# Editing a nanobody against a DUF4440 protein

The target is a DUF4440 domain-containing protein from Actinomycetes, and the sequence here may cover just one domain.

Target sequence: MVGKDVERVIGNELRLLTPAVRRSAEQVEKLLHPDFVEFGSSGRRWDRRAMVAAIGNELTDSEAPDVAEMRGLSDAVVLVTYLTDRTGRRARRSSLWRKADDGTWLLYFHQGTPLPT

The site combines a helical face (V6, E7, R8, I10, G11, L14, R15), a loop from E63 to A68, and the strand residues E69 and M70. The binder is a 124-residue nanobody, numbered sequentially along its chain.

Starting nanobody: QVQLQESGGGLVQAGESLRLSCAASGGLSSIKWMGWFRQAPGKEREFVASILISEGVTYAMDFVKGRFTISRDNSKNTLYLQMNSLKPEDTAVYYCAASRSYDFNRRAGKYDYWGQGTQVTVSS

The predicted pose of the binder on its target:
């Protein structure tokens, strides 16, 4: 795992937390793997198409995570973990990023787990 | 090894603007993140904004979003905080900070290098 890859991945995660990016279907699609899946906090499974349609509705007021930690699992796979707090609604989150054949990094899987209030 | 020096603070009226600078020197190749924190009297240091040096990605807290812009001049190794539409609640000592970690962090304890701080005072 080269340092540039790790920096690209955390940059991409933060881009997806940015309201302007989240409201742009084109920009979101460029960051999601074709086989992207998310397990939401309710247990609902979201595929790429459903996520692109929904992601812009959620987050005009999103806060930066407290900490986003990076773990290179291979030359082509990175795990990102962090905590979000959206007006008292806290969740632990994990993202798996995969390196595509063209060298871009795409979000392959995301899961949010709500914390008890 | 890394040295950070803030400048540009001062006394201004509400609604005015200030631009803070942070000159960085020393072993900068190890720095992944640079950012701004602030500390009002009697309060803990509070994350304001940061930039990932290699990617140029910035993140700013909602309480300053739209008013403060973080940026960097790579040729001068200088970090900026443009502060517009200042309010009395923005009064604080502003600190420049840098981290060697790839991890994103809003917690002050995770930053390795700090400047001395520059006072910003906004009167109503």
């Amino acid at each position: 795992m080269v340092g540039k890859d790790v920096e690209r991945v955390i940059g991409n995660e933060l881009r997806l937390l940015t309201p302007a990016v989240r409201r742009s279907a084109e920009q979101v699609e460029k960051l999601l793997h074709p086989d992207f899946v998310e397990f939401g906090s309710s247990g609902r499974r979201w595929d790429r198409r459903a996520m692109v349609a929904a992601i812009g509705n959620e987050l005009t007021d999103s806060e930066a995570p407290d900490v986003a930690e990076m773990r290179g699992l291979s030359d082509a796979v990175v795990l990102v973990t962090y905590l979000t707090d959206r007006t008292g609604r806290r969740a632990r989150r994990s993202s798996l990023w995969r390196k595509a054949d063209d060298g871009t990094w795409l979000l392959y899987f995301h899961q949010g787990t709500p914390l008890p209030t | 090894q890394v040295q950070l020096q803030e400048s540009g603070g001062g006394l201004v009226q509400a609604g005015e603007s200030l631009r803070l600078s942070c000159a960085a020197s020393g072993g900068l190749s190890s720095i992944k993140w640079m950012g701004w924190f602030r500390q009002a009297p009697g309060k803990e240091r509070e994350f304001v904004a940061s930039i990932l040096i290699s990617e140029g990605v910035t993140y700013a807290m909602d309480f300053v979003k739209g008013r403060f812009t973080i940026s960097r001049d790579n040729s001068k190794n200088t970090l900026y905080l443009q502060m517009n539409s200042l309010k009395p609640e923005d009064t604080a000592v502003y600190y420049c900070a840098a981290s060697r970690s790839y991890d994103f962090n809003r917690r002050a304890g995770k930053y390795d290098y700090w400047g001395q701080g520059t006072q910003v005072t906004v009167s109503s």

Its CDR1 and CDR2 loops lie mainly against the helix, while CDR3 reaches from there across the target's loop and strand. All structures and binding changes here come from computational predictions of the interface, with nothing measured. Each mutant is compared with the parent sequence, the best design up to that point. Edits always name nanobody residues.

## S54R and R106Y

What happens when CDR2 gains an arginine and CDR3 loses one?

Result: Predicted binding is much weaker, and the mutant cannot be placed reliably on the target. In the parent sequence, S54 hydrogen-bonds to target E7, while R106 grips the target's loop backbone and forms a salt bridge with D66. Tyrosine cannot supply that charge, though either edit could be responsible.

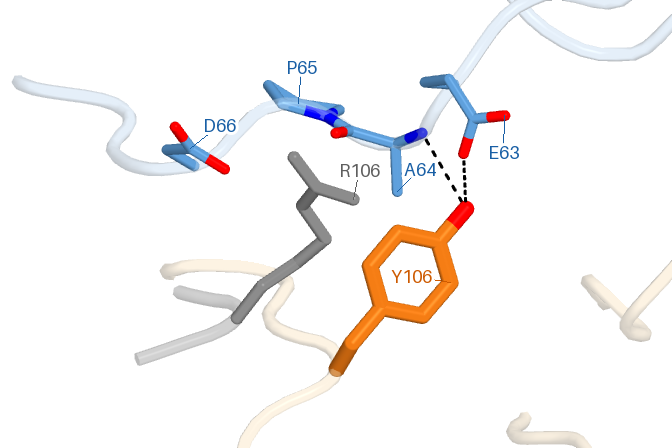
R106Y beside target E63 to D66, with the old side chain gray, the new one orange and target residues blue. Throughout, dashed lines are the polar contacts of just the one model drawn; the text goes by what most predictions agree on, which may be fewer bonds.

## I53V and Y59N

How does CDR2 fare with two smaller side chains?

Result: Computed binding goes up, and this mutant becomes the parent sequence. Position 53 has no steady contact either way. N59 still rests against target A64 but lacks tyrosine's hydrogen bond to its backbone. Elsewhere, nanobody L52 meets target I10 and nanobody K65 bonds to the backbone of target S62, while CDR3 loses hydrogen bonds. These mixed changes leave the gain without a clear cause.

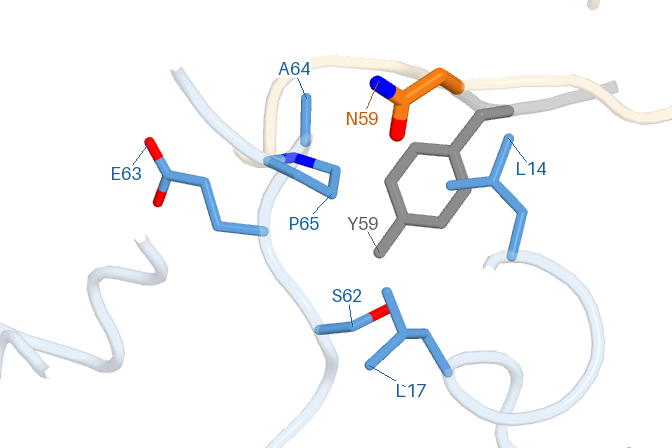
Y59N with target L14, L17 and S62 to P65.

## Y102L and D103N

What if CDR3 trades an aromatic ring for leucine and an acid for an amide?

Result: The pair is predicted to stabilize the complex and joins the parent sequence. Y102 lay against target V6, E7 and I10; L102 keeps the latter two and reaches M70. D103 rested on target A68, whereas N103 only brushes V67 to M70. Leucine plausibly suits the greasy I10 and M70 side chains, but its contribution is not isolated.

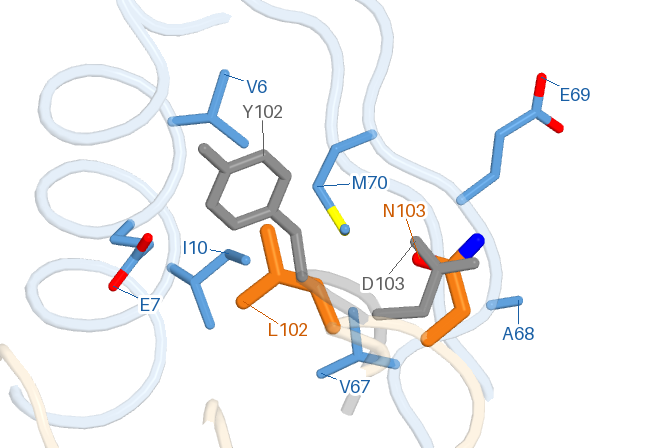
Y102L and D103N with target V6, E7, I10 and V67 to M70.

## E55R and N105Y

What does a charge reversal in CDR2 do alongside a new ring in CDR3?

Result: Computed binding drops sharply, with no dependable pose. Nanobody E55 had formed salt bridges with target R8 and R15, and N105 had bonded to the backbone of target V67. An arginine facing two arginines probably repels them, although the bulky tyrosine may also contribute.

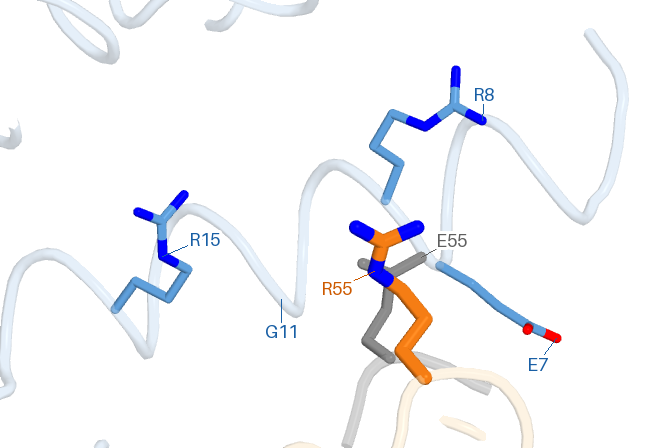
E55R with target E7, R8, G11 and R15.

## L52M and S54T

How do two conservative CDR2 edits play out?

Result: They are expected to reduce affinity, so the parent sequence stays. M52 keeps leucine's contact with target I10 and adds E7, while T54 retains the hydrogen bond to E7 and presses against it. Yet nanobody F104 loses its backbone bond to target V67 and its contact with A68. A shift in CDR3 may outweigh the local gains.

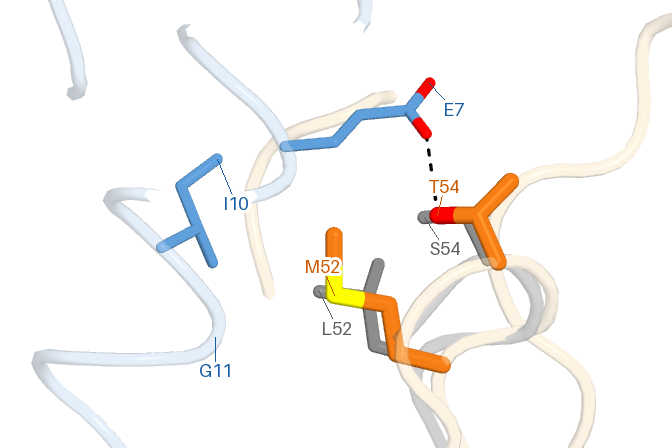
L52M and S54T with target E7, I10 and G11.

## E55D and N105T

What about a shorter acid at 55 and threonine at 105?

Result: Predicted binding is weaker, and neither edit is kept. D55 retains the salt bridge with target R15 but loses the one with R8, along with glutamate's packing along the helix. T105 merely grazes target D66 and V67, without asparagine's hydrogen bond. Position 55 seems to need reach as well as charge.

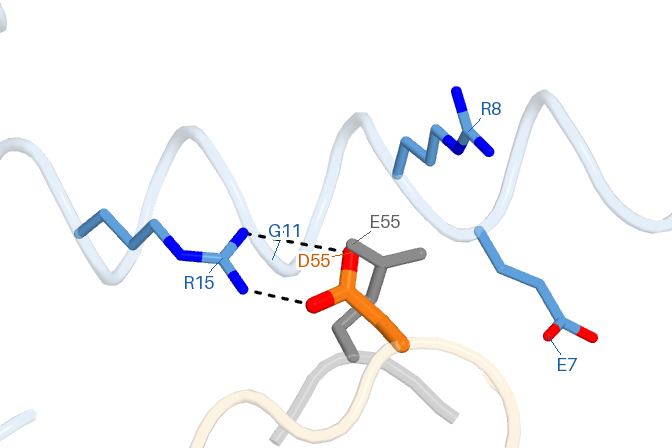
E55D with target E7, R8, G11 and R15.

## N59Y and L102R

What follows from restoring tyrosine at 59 and putting arginine at 102?

Result: Computed binding goes down, leaving the parent sequence unchanged. Y59 touches target A64, as asparagine did. R102 gains a salt bridge with target E7 and a hydrogen bond to G3's backbone, but gives up I10 and M70. Exposed polar contacts compete with water and may not repay lost hydrophobic packing.

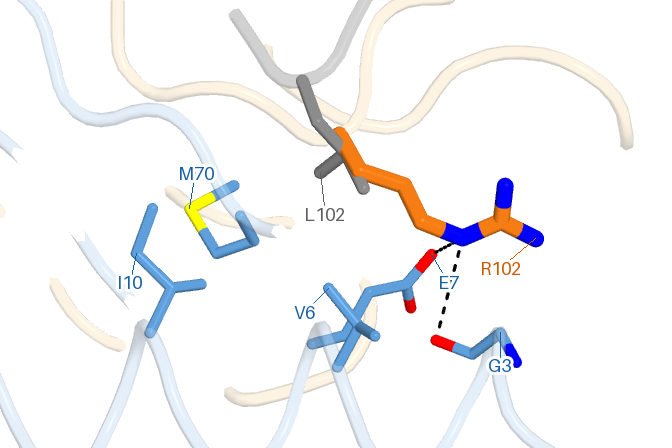
L102R with target G3, V6, E7, I10 and M70.

## L52F and L102T

How does a larger residue at 52 combine with a smaller one at 102?

Result: The edits are predicted to destabilize the complex and are dropped. F52 spreads from target I10 onto E7 and L14. T102 keeps only I10, losing E7 and M70, and nanobody F104 loses its backbone bond to target V67. Broader helix coverage apparently fails to offset the CDR3 losses.

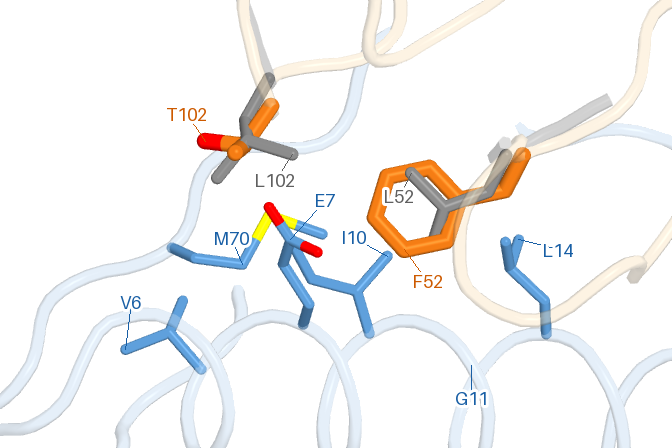
L102T and L52F with target V6, E7, I10, G11, L14 and M70.

## F104T and R107N

What do smaller, neutral polar residues do at these CDR3 positions?

Result: Predicted binding is weaker, so the parent sequence stands. F104 had rested on target A68 and paired with V67's backbone, while R107 formed a salt bridge with target D66. Neither replacement holds a steady contact, suggesting that the ring, the charge or both help secure CDR3.

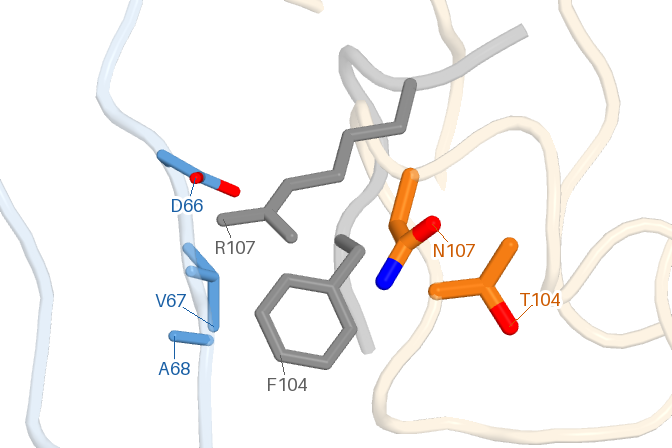
F104T and R107N with target D66, V67 and A68.

## S54F and V57L

How does the target respond to extra hydrophobic bulk in CDR2?

Result: Computed binding is essentially unchanged, and the parent sequence is retained. F54 exchanges the hydrogen bond to target E7 for packing against K4 and E7. L57 covers target G11, L14 and R15, just as valine did. Nanobody E55 loses its bridge to target R8, so gains and losses may cancel.

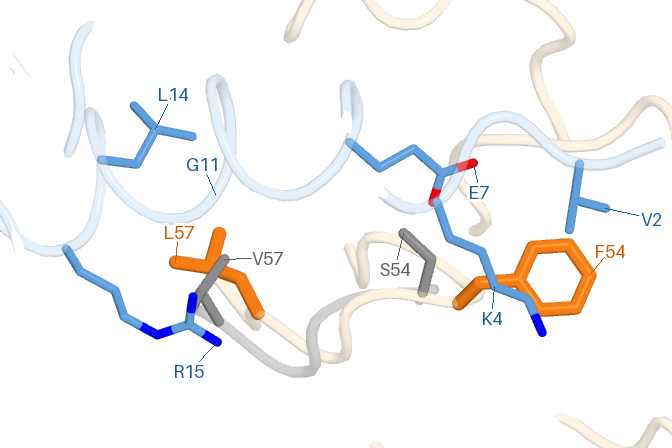
V57L and S54F with target V2, K4, E7, G11, L14 and R15.

## N59Y and L102I

What if tyrosine at 59 is paired with isoleucine at 102?

Result: This mutant is expected to reduce affinity and is set aside. Y59 regains its hydrogen bond to the backbone of target A64. I102 keeps target E7 and I10 but swaps M70 for V6, and nanobody F104 loses its hold on target V67 and A68. Isoleucine's branching may fit less well, though Y59 could also be the cost.

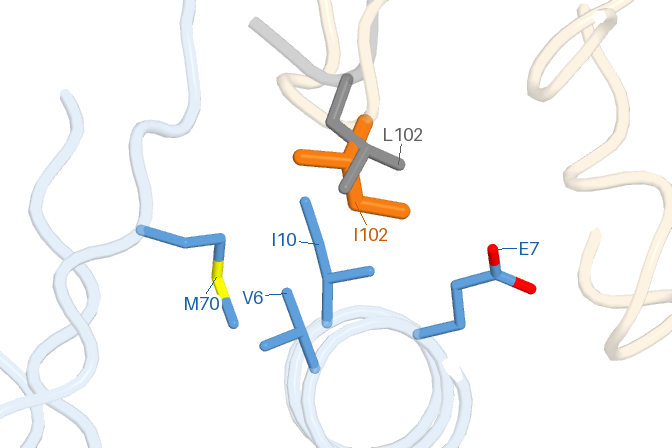
L102I with target V6, E7, I10 and M70.

## L52H and F104W

What comes of histidine in CDR2 and tryptophan in CDR3?

Result: Predicted binding is far weaker, and no trustworthy complex emerges. L52 had touched target I10, while F104 sat against target V67 and A68. Histidine is more polar and tryptophan bulkier than what they replace, but without a pose neither explanation can be checked.

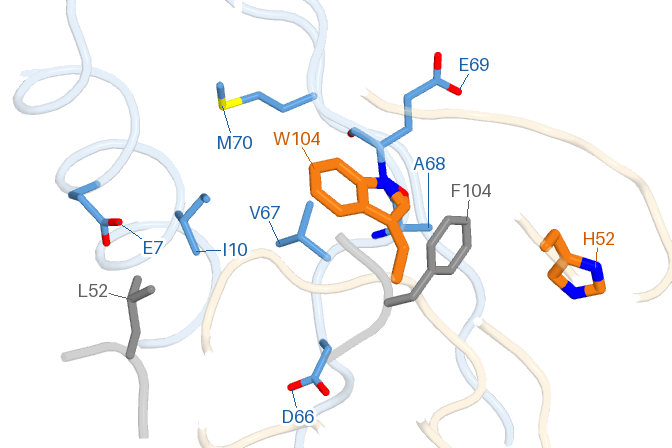
F104W and L52H with target E7, I10 and D66 to M70.

## L102P and N103D

How does CDR3 fare with proline at 102 and aspartate back at 103?

Result: The edits are expected to enhance affinity and enter the parent sequence. P102 leaves target E7 and I10, gains V6 and keeps M70. Where N103 made only glancing contact, D103 rests on target E69, despite their like charges, and hydrogen-bonds to M70's backbone. Proline may stiffen the loop in a useful shape. That M70 bond also appears in weaker mutants, so it cannot explain the gain alone.

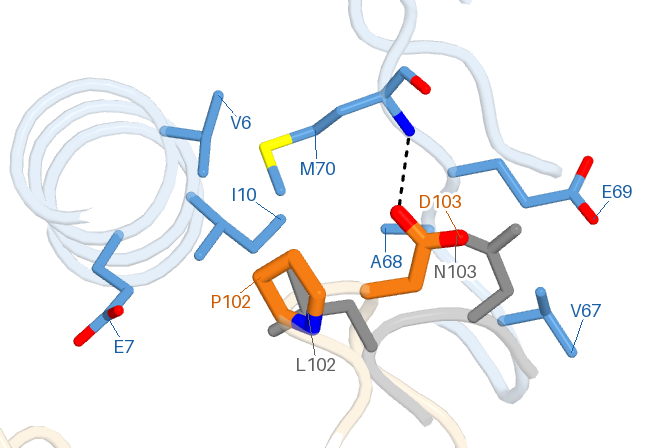
L102P and N103D with target V6, E7, I10 and V67 to M70.

## L52Y and N105L

What happens with tyrosine at 52 and leucine at 105?

Result: Computed binding falls steeply, and the parent sequence is kept. Y52 extends leucine's contact with target E7 onto I10 and L14. However, L105 only skims target D66, where asparagine touched V67, and nanobody P102 loses target V6 and M70. One or both edits may push CDR3 out of place.

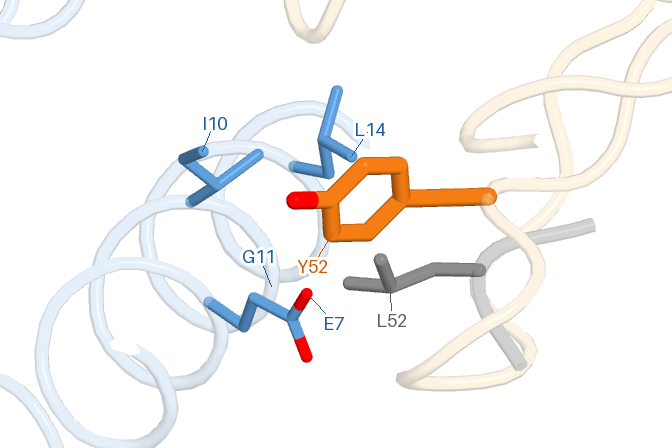
L52Y with target E7, I10, G11 and L14.

## S54R and R106H

What if arginine at 54 is paired with histidine at 106?

Result: The pair is predicted to destabilize the complex severely, leaving its geometry uncertain. The parent's S54 bonds to target E7, and R106 holds target D66 through both backbone and salt bridge. Histidine is shorter and mostly neutral, so probably cannot replace that bridge. Both R106 mutants also carry S54R, which prevents assigning blame.

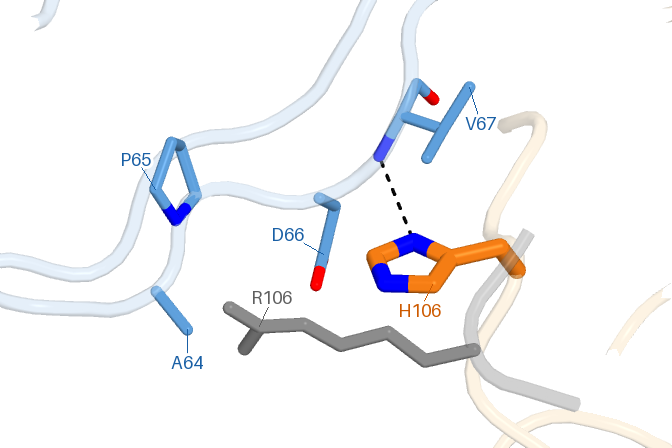
R106H with target A64 to V67.

## What this target wants

The best design carries I53V, Y59N and Y102P, with position 103 back at aspartate. Its predicted binding is much stronger than the starting nanobody's, and its interface is modelled with confidence.

Final nanobody: QVQLQESGGGLVQAGESLRLSCAASGGLSSIKWMGWFRQAPGKEREFVASILVSEGVTNAMDFVKGRFTISRDNSKNTLYLQMNSLKPEDTAVYYCAASRSPDFNRRAGKYDYWGQGTQVTVSS

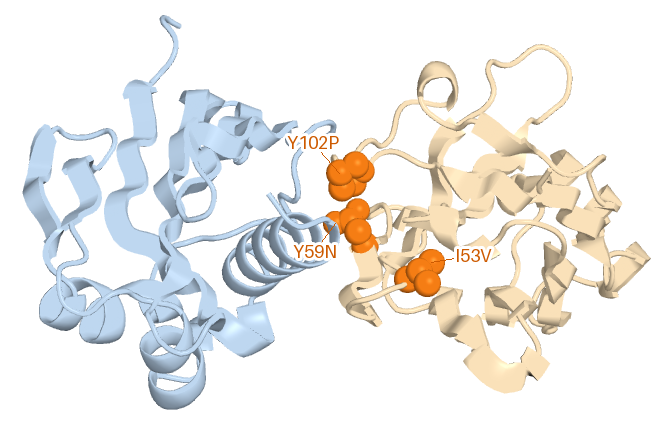
The final complex, with the target pale blue, the nanobody pale orange and side chains that differ from the start as orange spheres.

Along the helix, the predictions favor complementary charges around a hydrophobic center. Nanobody K32 pairs with target E7, and the long acid E55 spans target R8 and R15. Nanobody W33 and F104 cover target I10 and L14, with nanobody V57 alongside. Serine at 54 bonds to target E7, though phenylalanine is tolerated together with V57L.

In CDR3, they favor proline or leucine at 102, reaching target M70, phenylalanine at 104, asparagine at 105 beside target V67, and arginines at 106 and 107, the former holding target D66. Aspartate and asparagine at 103 both appear in improved designs, as do the smaller V53 and N59 in CDR2.

The predictions argue against shortening or reversing the charge of E55, introducing R54, and replacing L52 or residues 104 to 107. Because edits came in pairs, these warnings apply most firmly to the combinations tried. Extra contacts at one position repeatedly fail to improve predicted binding when CDR3 loses contacts elsewhere.